Engineering a nanobody against a helix-turn-helix domain

This site on a helix-turn-helix domain-containing protein asks a binder to handle mixed chemistry. Leucines, tryptophans and tyrosines lie close to charged side chains, and the helices give way to a C-terminal tail. A binder has to cover the hydrophobic groups without leaving nearby polar ones buried and unpaired.

The target sequence: MPKTLPRSTNAPATAAAAQRGPLATPAEVAAYLGVPVKTLYQWKYRGIGPSVHKVGRHLRYRWPEVDAWLDAQTSYDLTA

The starting nanobody (VHH): QVQLVESGGRLVQTGGSLRLSCAASGDTRRVFRVGWFRQAPGKEREFVAAINLRRDKTYYADSVAGRFTISRDNAKNTVALQMNSLKPEDTAIYYCAAKSLSLSGAVERYWGQGTQVTVSS

The predicted pose of the binder on its target:
Amino acid sequence: MPKTLPRSTNAPATAAAAQRGPLATPAEVAAYLGVPVKTLYQWKYRGIGPSVHKVGRHLRYRWPEVDAWLDAQTSYDLTA
Amino acid sequence: QVQLVESGGRLVQTGGSLRLSCAASGDTRRVFRVGWFRQAPGKEREFVAAINLRRDKTYYADSVAGRFTISRDNAKNTVALQMNSLKPEDTAIYYCAAKSLSLSGAVERYWGQGTQVTVSS
């Protein structure tokens, strides 16, 4: 994945670092999940919620991990 | 709180088509999955179809795959189930269900009242 934003739409050639999906801020994840950003911080404190990473002094999420976490909440499974 | 209201259920002939709608109201910001279940008389409620509202990923029971399509209409805050090639065994009360993410990180589940679908020979 290129470090450059916005992402290019050209040929699919990518460097090794581009294998990672884009990082997201707590504000972006909060909006995505429909919760206040303070709720994400509370979840982090409690050891719950999507996996979060420190990148320097900032917290960042990986979108695939956020989606995997939400999918785990959605086992609507075939039981009623 | 989330309220779900189904509509569109009616009598239809075998081979026919029908479209159900599920309208969501209330605090829908944290609703992330909506699905349909059905229950025929004397049987247990069974899963039909669902959609993940964050990624638009869809899921279908084997018995309806290829015949039913679930979709969302963001402008109307509704989820629809298009049912084609209907069979008598599709006769049931169809229930809309939603999962919402609580602020505590738990999942809350909501159900509609159901809408009757009857497929005649």
């Amino acid at each position: 994945m290129p470090k450059t934003l916005p992402r290019s739409t050209n040929a699919p050639a990518t460097a090794a670092a581009a294998q990672r999906g884009p990082l997201a801020t707590p504000a972006e994840v909060a909006a995505y999940l429909g919760v206040p950003v303070k709720t994400l911080y509370q979840w982090k404190y409690r050891g719950i919620g999507p996996s979060v990473h420190k990148v320097g002094r900032h917290l960042r999420y990986r979108w695939p991990e956020v989606d995997a976490w939400l999918d785990a909440q959605t086992s609507y499974d075939l039981t009623a | 709180q989330v309220q779900l209201v189904e509509s569109g259920g009616r009598l239809v002939q075998t081979g026919g088509s029908l479209r159900l709608s599920c309208a969501a109201s209330g605090d829908t910001r944290r609703v992330f999955r909506v699905g349909w279940f059905r229950q025929a008389p004397g049987k247990e409620r069974e899963f039909v179809a669902a959609i993940n509202l964050r990624r638009d990923k869809t899921y279908y029971a084997d018995s309806v795959a290829g015949r039913f399509t679930i979709s969302r209409d963001n402008a109307k805050n509704t989820v629809a189930l298009q049912m084609n090639s209907l069979k008598p065994e599709d006769t049931a009360i169809y229930y809309c269900a939603a999962k919402s993410l609580s602020l505590s990180g738990a999942v809350e589940r909501y159900w509609g009242q159901g809408t009757q679908v009857t497929v005649s020979s």

All structures and binding changes described here came from computation, with nothing measured in the lab. Numbering runs sequentially along each chain rather than following an antibody scheme. Edits always refer to the nanobody, and each design was built on, and compared with, the best design so far.

1. R33Q, R54V and A97M lowered computed binding. In CDR1, Arg33 had hydrogen-bonded to the target's Thr74 and leaned on its Tyr76. In CDR2, Arg54 had lain against the target's Tyr32 and Leu70, bonding to the Tyr32 backbone, while Ala97 had no steady contact. Valine cannot supply that bond, but the model placed this variant too uncertainly to single out a cause.

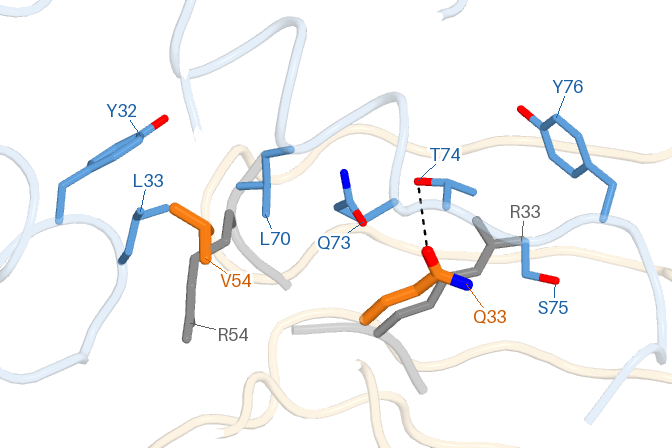
R54V and R33Q near the target's Tyr32, Leu70, Thr74 and Tyr76, with old side chains gray, new ones orange and target residues blue. Each close-up shows one of several predicted models, with close polar atoms joined by dashes; the discussion ignores those that don't recur across predictions.

2. With N52I and R55T, computed binding went down. Both CDR2 residues had engaged the target's Asp71, Asn52 through a hydrogen bond and Arg55 through a salt bridge. No reliable pose emerged, though removing two partners of one carboxylate at once was plausibly costly.

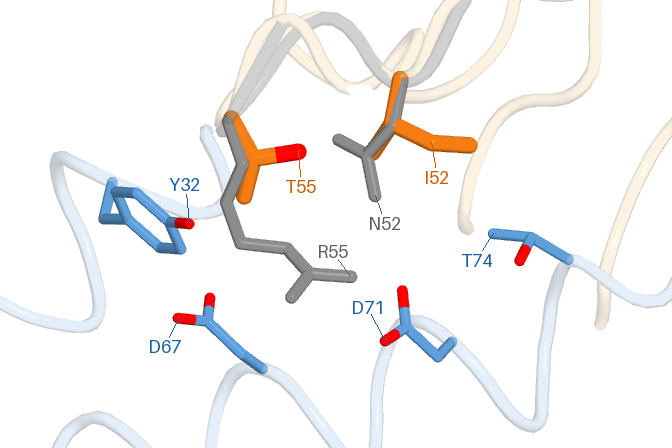
R55T and N52I, overlaid on the earlier pose, near the target's Asp67 and Asp71.

3. N52Q alone raised computed binding and was kept. The longer amide only grazed the target's Leu70 and Asp71, giving up the asparagine's hydrogen bond. Elsewhere, Arg54 gained a bond to the backbone of the target's Leu33, and Lys99 reached its Asp77. The benefit may therefore have come from neighbouring residues settling better.

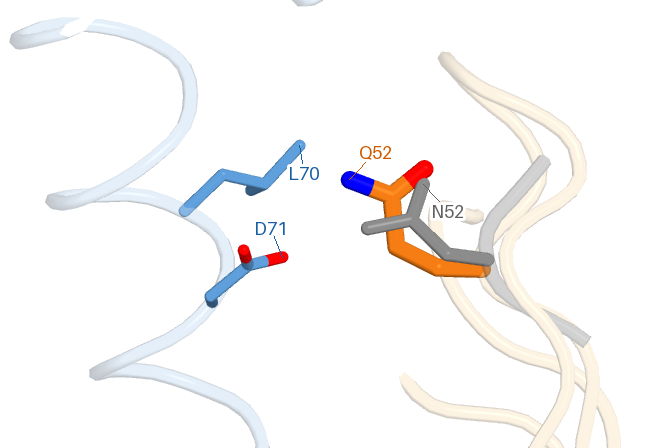
N52Q beside the target's Leu70 and Asp71.

4. Computed binding fell sharply with R30N, R55H and S104F. Arg30 had rested on the target's Gly34 and Val35, Arg55 had paired with its Asp67 and Asp71, and the backbone of Ser104 had bonded to its Arg46. With all three loops altered and no trustworthy complex, the loss could not be traced to one edit.

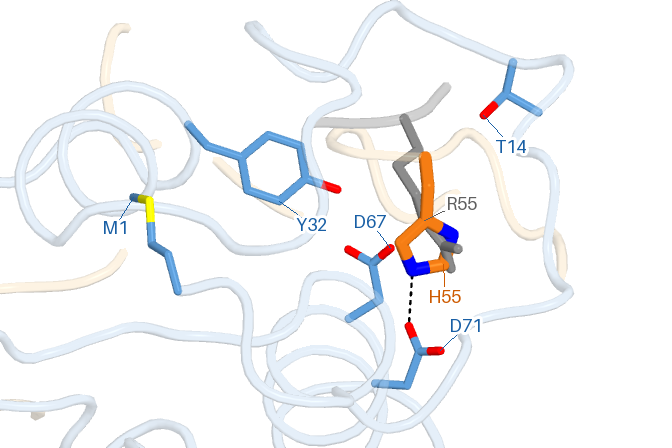
R55H with the target's Tyr32, Asp67 and Asp71.

5. Y59R with L103V also brought a large drop in computed binding. Tyr59 had only brushed the target's Asp71, whereas Leu103 in CDR3 had covered its Val35 and made a backbone hydrogen bond to its Trp43. The shorter, branched valine may fit that spot poorly, although the pose was too uncertain to check.

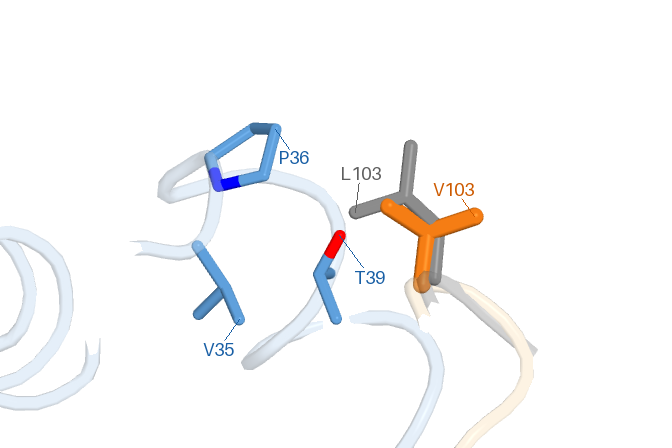
L103V near the target's Val35, Pro36 and Thr39.

6. R55T and S104D sent computed binding up, and both were carried forward. Thr55 still touched the target's Asp67 but gave up the salt bridges to Asp67 and Asp71, so those were dispensable here. Asp104 kept the backbone bond to the target's Arg46. A negative charge near that arginine could help, but no salt bridge appeared and neither edit was tested alone.

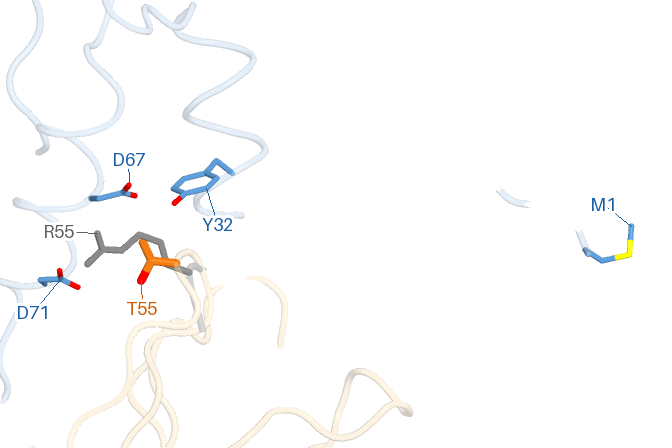
R55T beside the target's Asp67 and Asp71.

7. After R29T, T55E and L101Y, computed binding went down steeply. Arg29 had been peripheral, but Leu101 had nestled among the target's Leu33, Trp69 and Leu70. Tyrosine might crowd that hydrophobic patch, and Glu55 might be repelled by the target's Asp67. Without a dependable pose, both remained guesses.

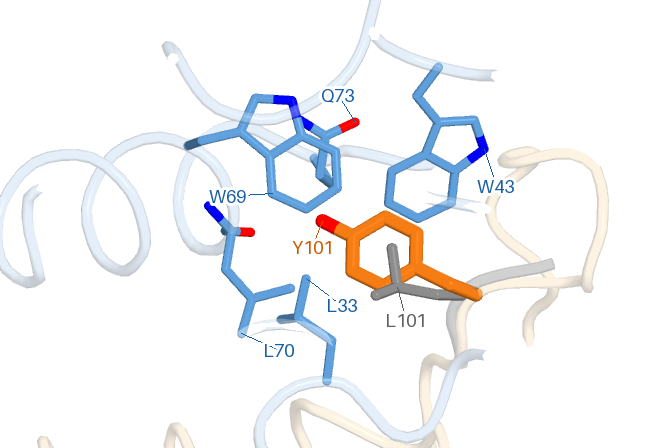
L101Y, overlaid on the earlier pose, among the target's Leu33, Trp43, Trp69 and Leu70.

8. Q52F and S102T cut computed binding heavily. By this stage Gln52 lay against the target's Leu70 and hydrogen-bonded to its Asp71, while Ser102 hardly met its Trp43. The variant could not be placed with confidence. Like the earlier isoleucine, phenylalanine offers the carboxylate no hydrogen bond, which hints that position 52 should stay polar.

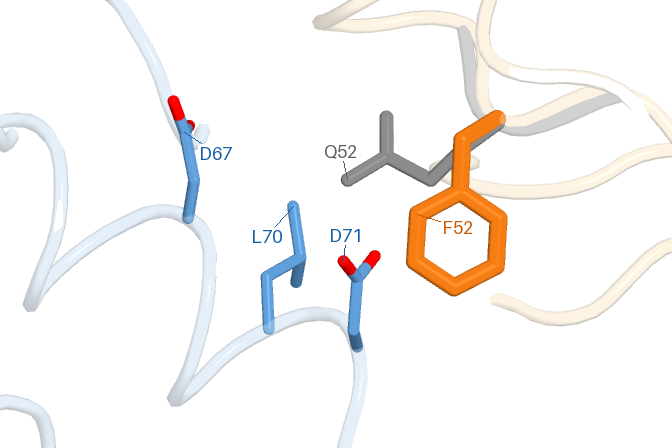
Q52F, overlaid on the earlier pose, near the target's Asp67, Leu70 and Asp71.

9. The pair R29S and V107F took computed binding far down. Position 29 remained marginal. Val107 had touched the target's Gln73, and phenylalanine reached its Trp69 as well, but the pose shifted. Leu101 exchanged the target's Leu70 for Trp43, while Arg33 and Tyr59 found new partners in the tail. The bulky ring may have pushed CDR3 out of a better fit despite these added contacts.

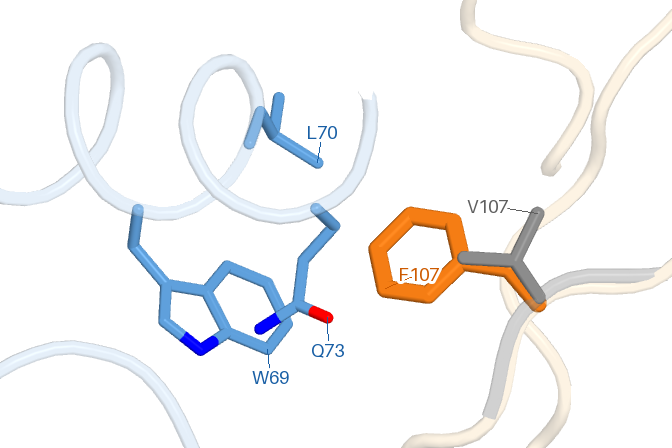
V107F near the target's Trp69, Leu70 and Gln73, with the old binder overlaid on the new pose.

10. Q52N, L101G and R109H produced a steep fall in computed binding and no credible pose. The edits shortened the partner of the target's Asp71, stripped the leucine from its hydrophobic patch and replaced an arginine paired with its Asp77. Glycine leaves nothing to fill the patch, making it a likely contributor, though it was not isolated.

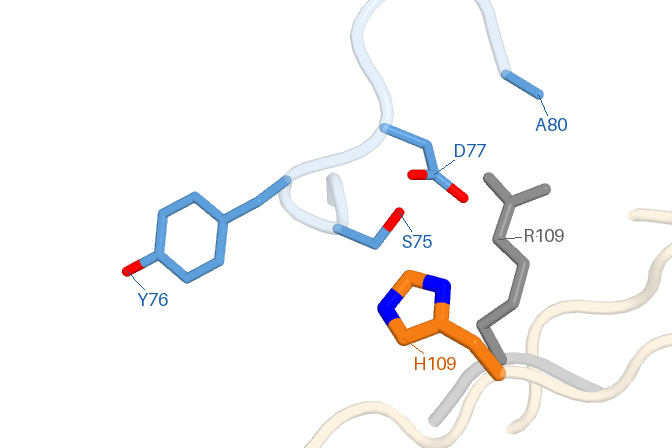
R109H, overlaid on the earlier pose, near the target's Ser75, Tyr76, Asp77 and Ala80.

11. Computed binding rose with R29K and A106G, and both edits stayed. Lys29 skimmed the target's Leu33 and Gly34 just as arginine had, and position 106 had no steady contact before or after. The contacts did not explain the gain.

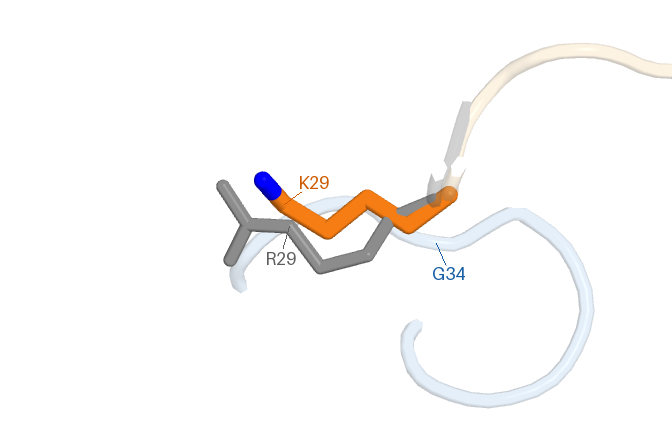
R29K near the target's Gly34.

12. K29L, T55R and V107I drove computed binding down by a wide margin. Arg55 recovered its salt bridges to the target's Asp67 and Asp71, Ile107 still touched its Gln73, and Leu29 stayed marginal. Arg30, however, lost contact with the target's Gly34. Whichever edit was responsible, two restored salt bridges were not enough to compensate.

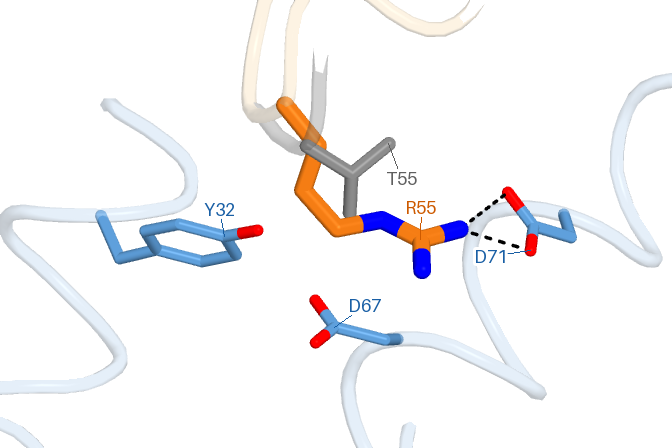
T55R with the target's Tyr32, Asp67 and Asp71.

13. With R33D and D56G, computed binding declined. Arg33 had by now been bonding to the backbone of the target's terminal Ala80. In a shifted pose, Asp33 instead lay against the target's Thr74 and Tyr76 and hydrogen-bonded to the tyrosine. Position 56 made no steady contact either way. The new bond evidently did not offset what was lost in this setting.

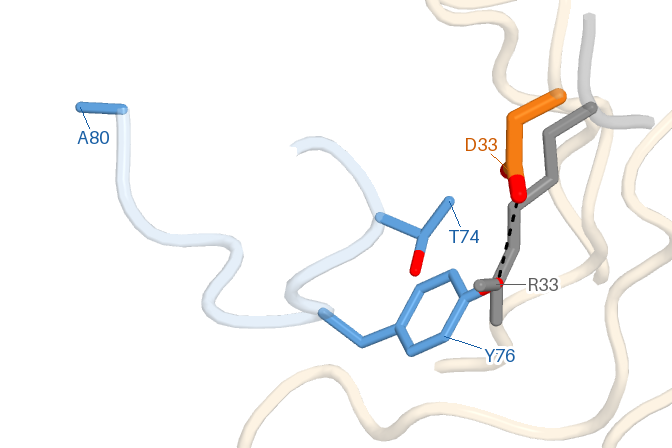
R33D with the target's Thr74, Tyr76 and Ala80.

14. S102R left computed binding about level and was not adopted. Arginine, like serine, only grazed the target's Trp43. This CDR3 side chain probably points mostly into solvent, where extra length and charge matter little.

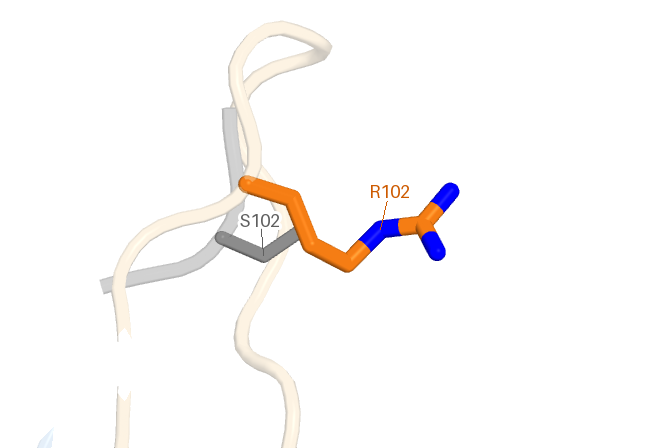
S102R, with no target residue close enough to be drawn.

15. L103N on its own made computed binding drop sharply. Asparagine kept the backbone bond to the target's Trp43 and added a hydrogen bond to its Thr39, but lost the packing on its Val35. This clean comparison suggests that hydrophobic cover mattered much more than the extra bond. Given the earlier valine variant, leucine's reach and shape may matter too.

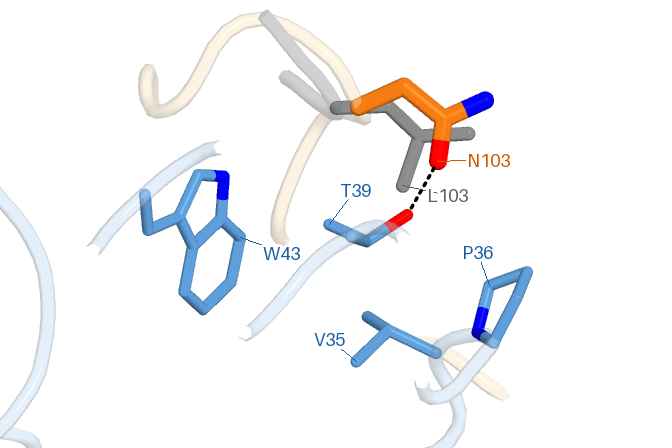
L103N among the target's Val35, Pro36, Thr39 and Trp43.

16. A large decrease in computed binding followed Y59R, L101F and S102I. Tyr59 and Ser102 had made only glancing contacts, while Leu101 had filled the patch formed by the target's Leu33, Trp69 and Leu70. No convincing pose was found. Tyrosine, glycine and now phenylalanine at 101 had all accompanied heavy losses, suggesting a size-sensitive fit, though each came with other edits.

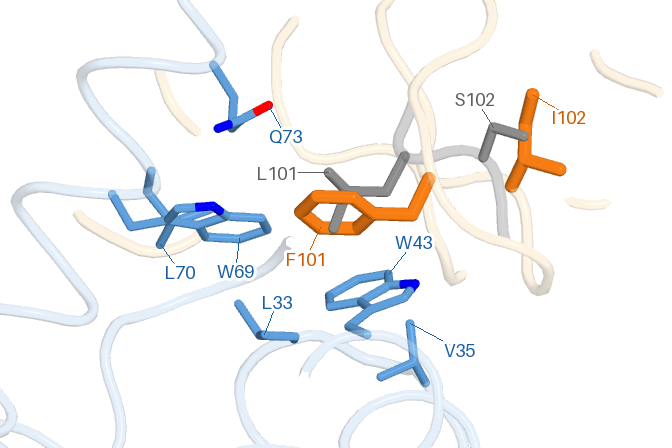
L101F and S102I near the target's Leu33, Trp43, Trp69 and Leu70.

17. R33D, D56G and R109T together pushed computed binding up, and all were kept. Asp33 again traded the target's Ala80 for Thr74 and Tyr76, and Gly56 made no steady contact. Arg109 had by then only brushed the target's Asp77 and Leu78, and threonine lost even that. As the pose shifted, the nanobody's Ala50, Phe47 and Glu46 gained contacts with the target's Tyr76, Leu78 and Ala80, respectively. Only R109T distinguished this from design 13, so it made the difference in this background, perhaps by freeing the tail to settle on the framework.

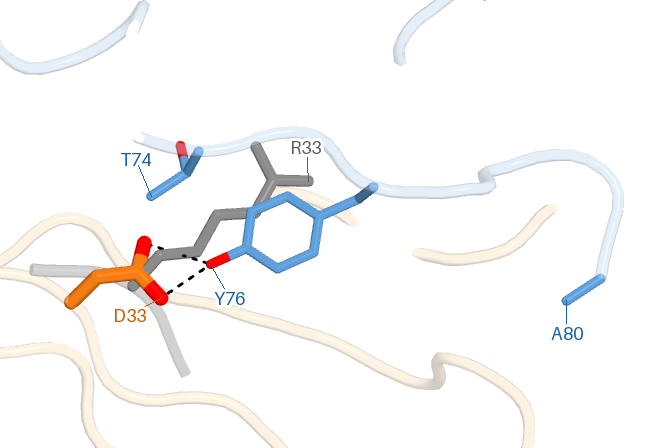
R33D near the target's Thr74, Tyr76 and Ala80.

Design 17 was the best overall, with a confidently modelled interface and computed binding far above that of the start. It carried R29K, R33D, N52Q, R55T, D56G, S104D, A106G and R109T.

Its sequence: QVQLVESGGRLVQTGGSLRLSCAASGDTKRVFDVGWFRQAPGKEREFVAAIQLRTGKTYYADSVAGRFTISRDNAKNTVALQMNSLKPEDTAIYYCAAKSLSLDGGVETYWGQGTQVTVSS

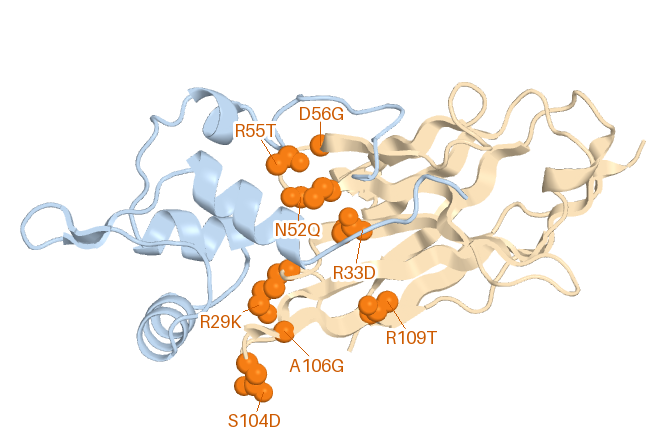
The final complex, with the target pale blue, the nanobody pale orange and side chains that differ from the start shown as orange spheres.

For this target, the predictions favor two aliphatic anchors in CDR3: Leu101 against the target's Leu33, Trp69 and Leu70, and Leu103 over its Val35, with a compact Val107 beside its Gln73. In CDR1, the best model kept Arg30 on the target's Gly34 and Val35, and Phe32 on its Leu70, Gln73 and Thr74. In CDR2, it had Arg54 bonding to the backbone of the target's Tyr32 and Leu33, Gln52 and Lys57 serving its Asp71, and a small, neutral Thr55 beside its Asp67.

The predictions also favor letting the target's tail lie across the nanobody's framework. There the target's Tyr76 packed against Phe37, Phe47, Ala50 and Tyr59, and its Leu78 and Ala80 made backbone bonds with Asp62 and Ser63. Asp33 supplied a hydrogen bond to that tyrosine, but was favored only once Arg109 had become threonine. The clearest thing to avoid is a polar replacement for Leu103. With less certainty, the predictions also argue against rings or glycine at 101, hydrophobic residues at 52, extra bulk at 107, and choosing an edit merely because it adds a salt bridge or hydrogen bond.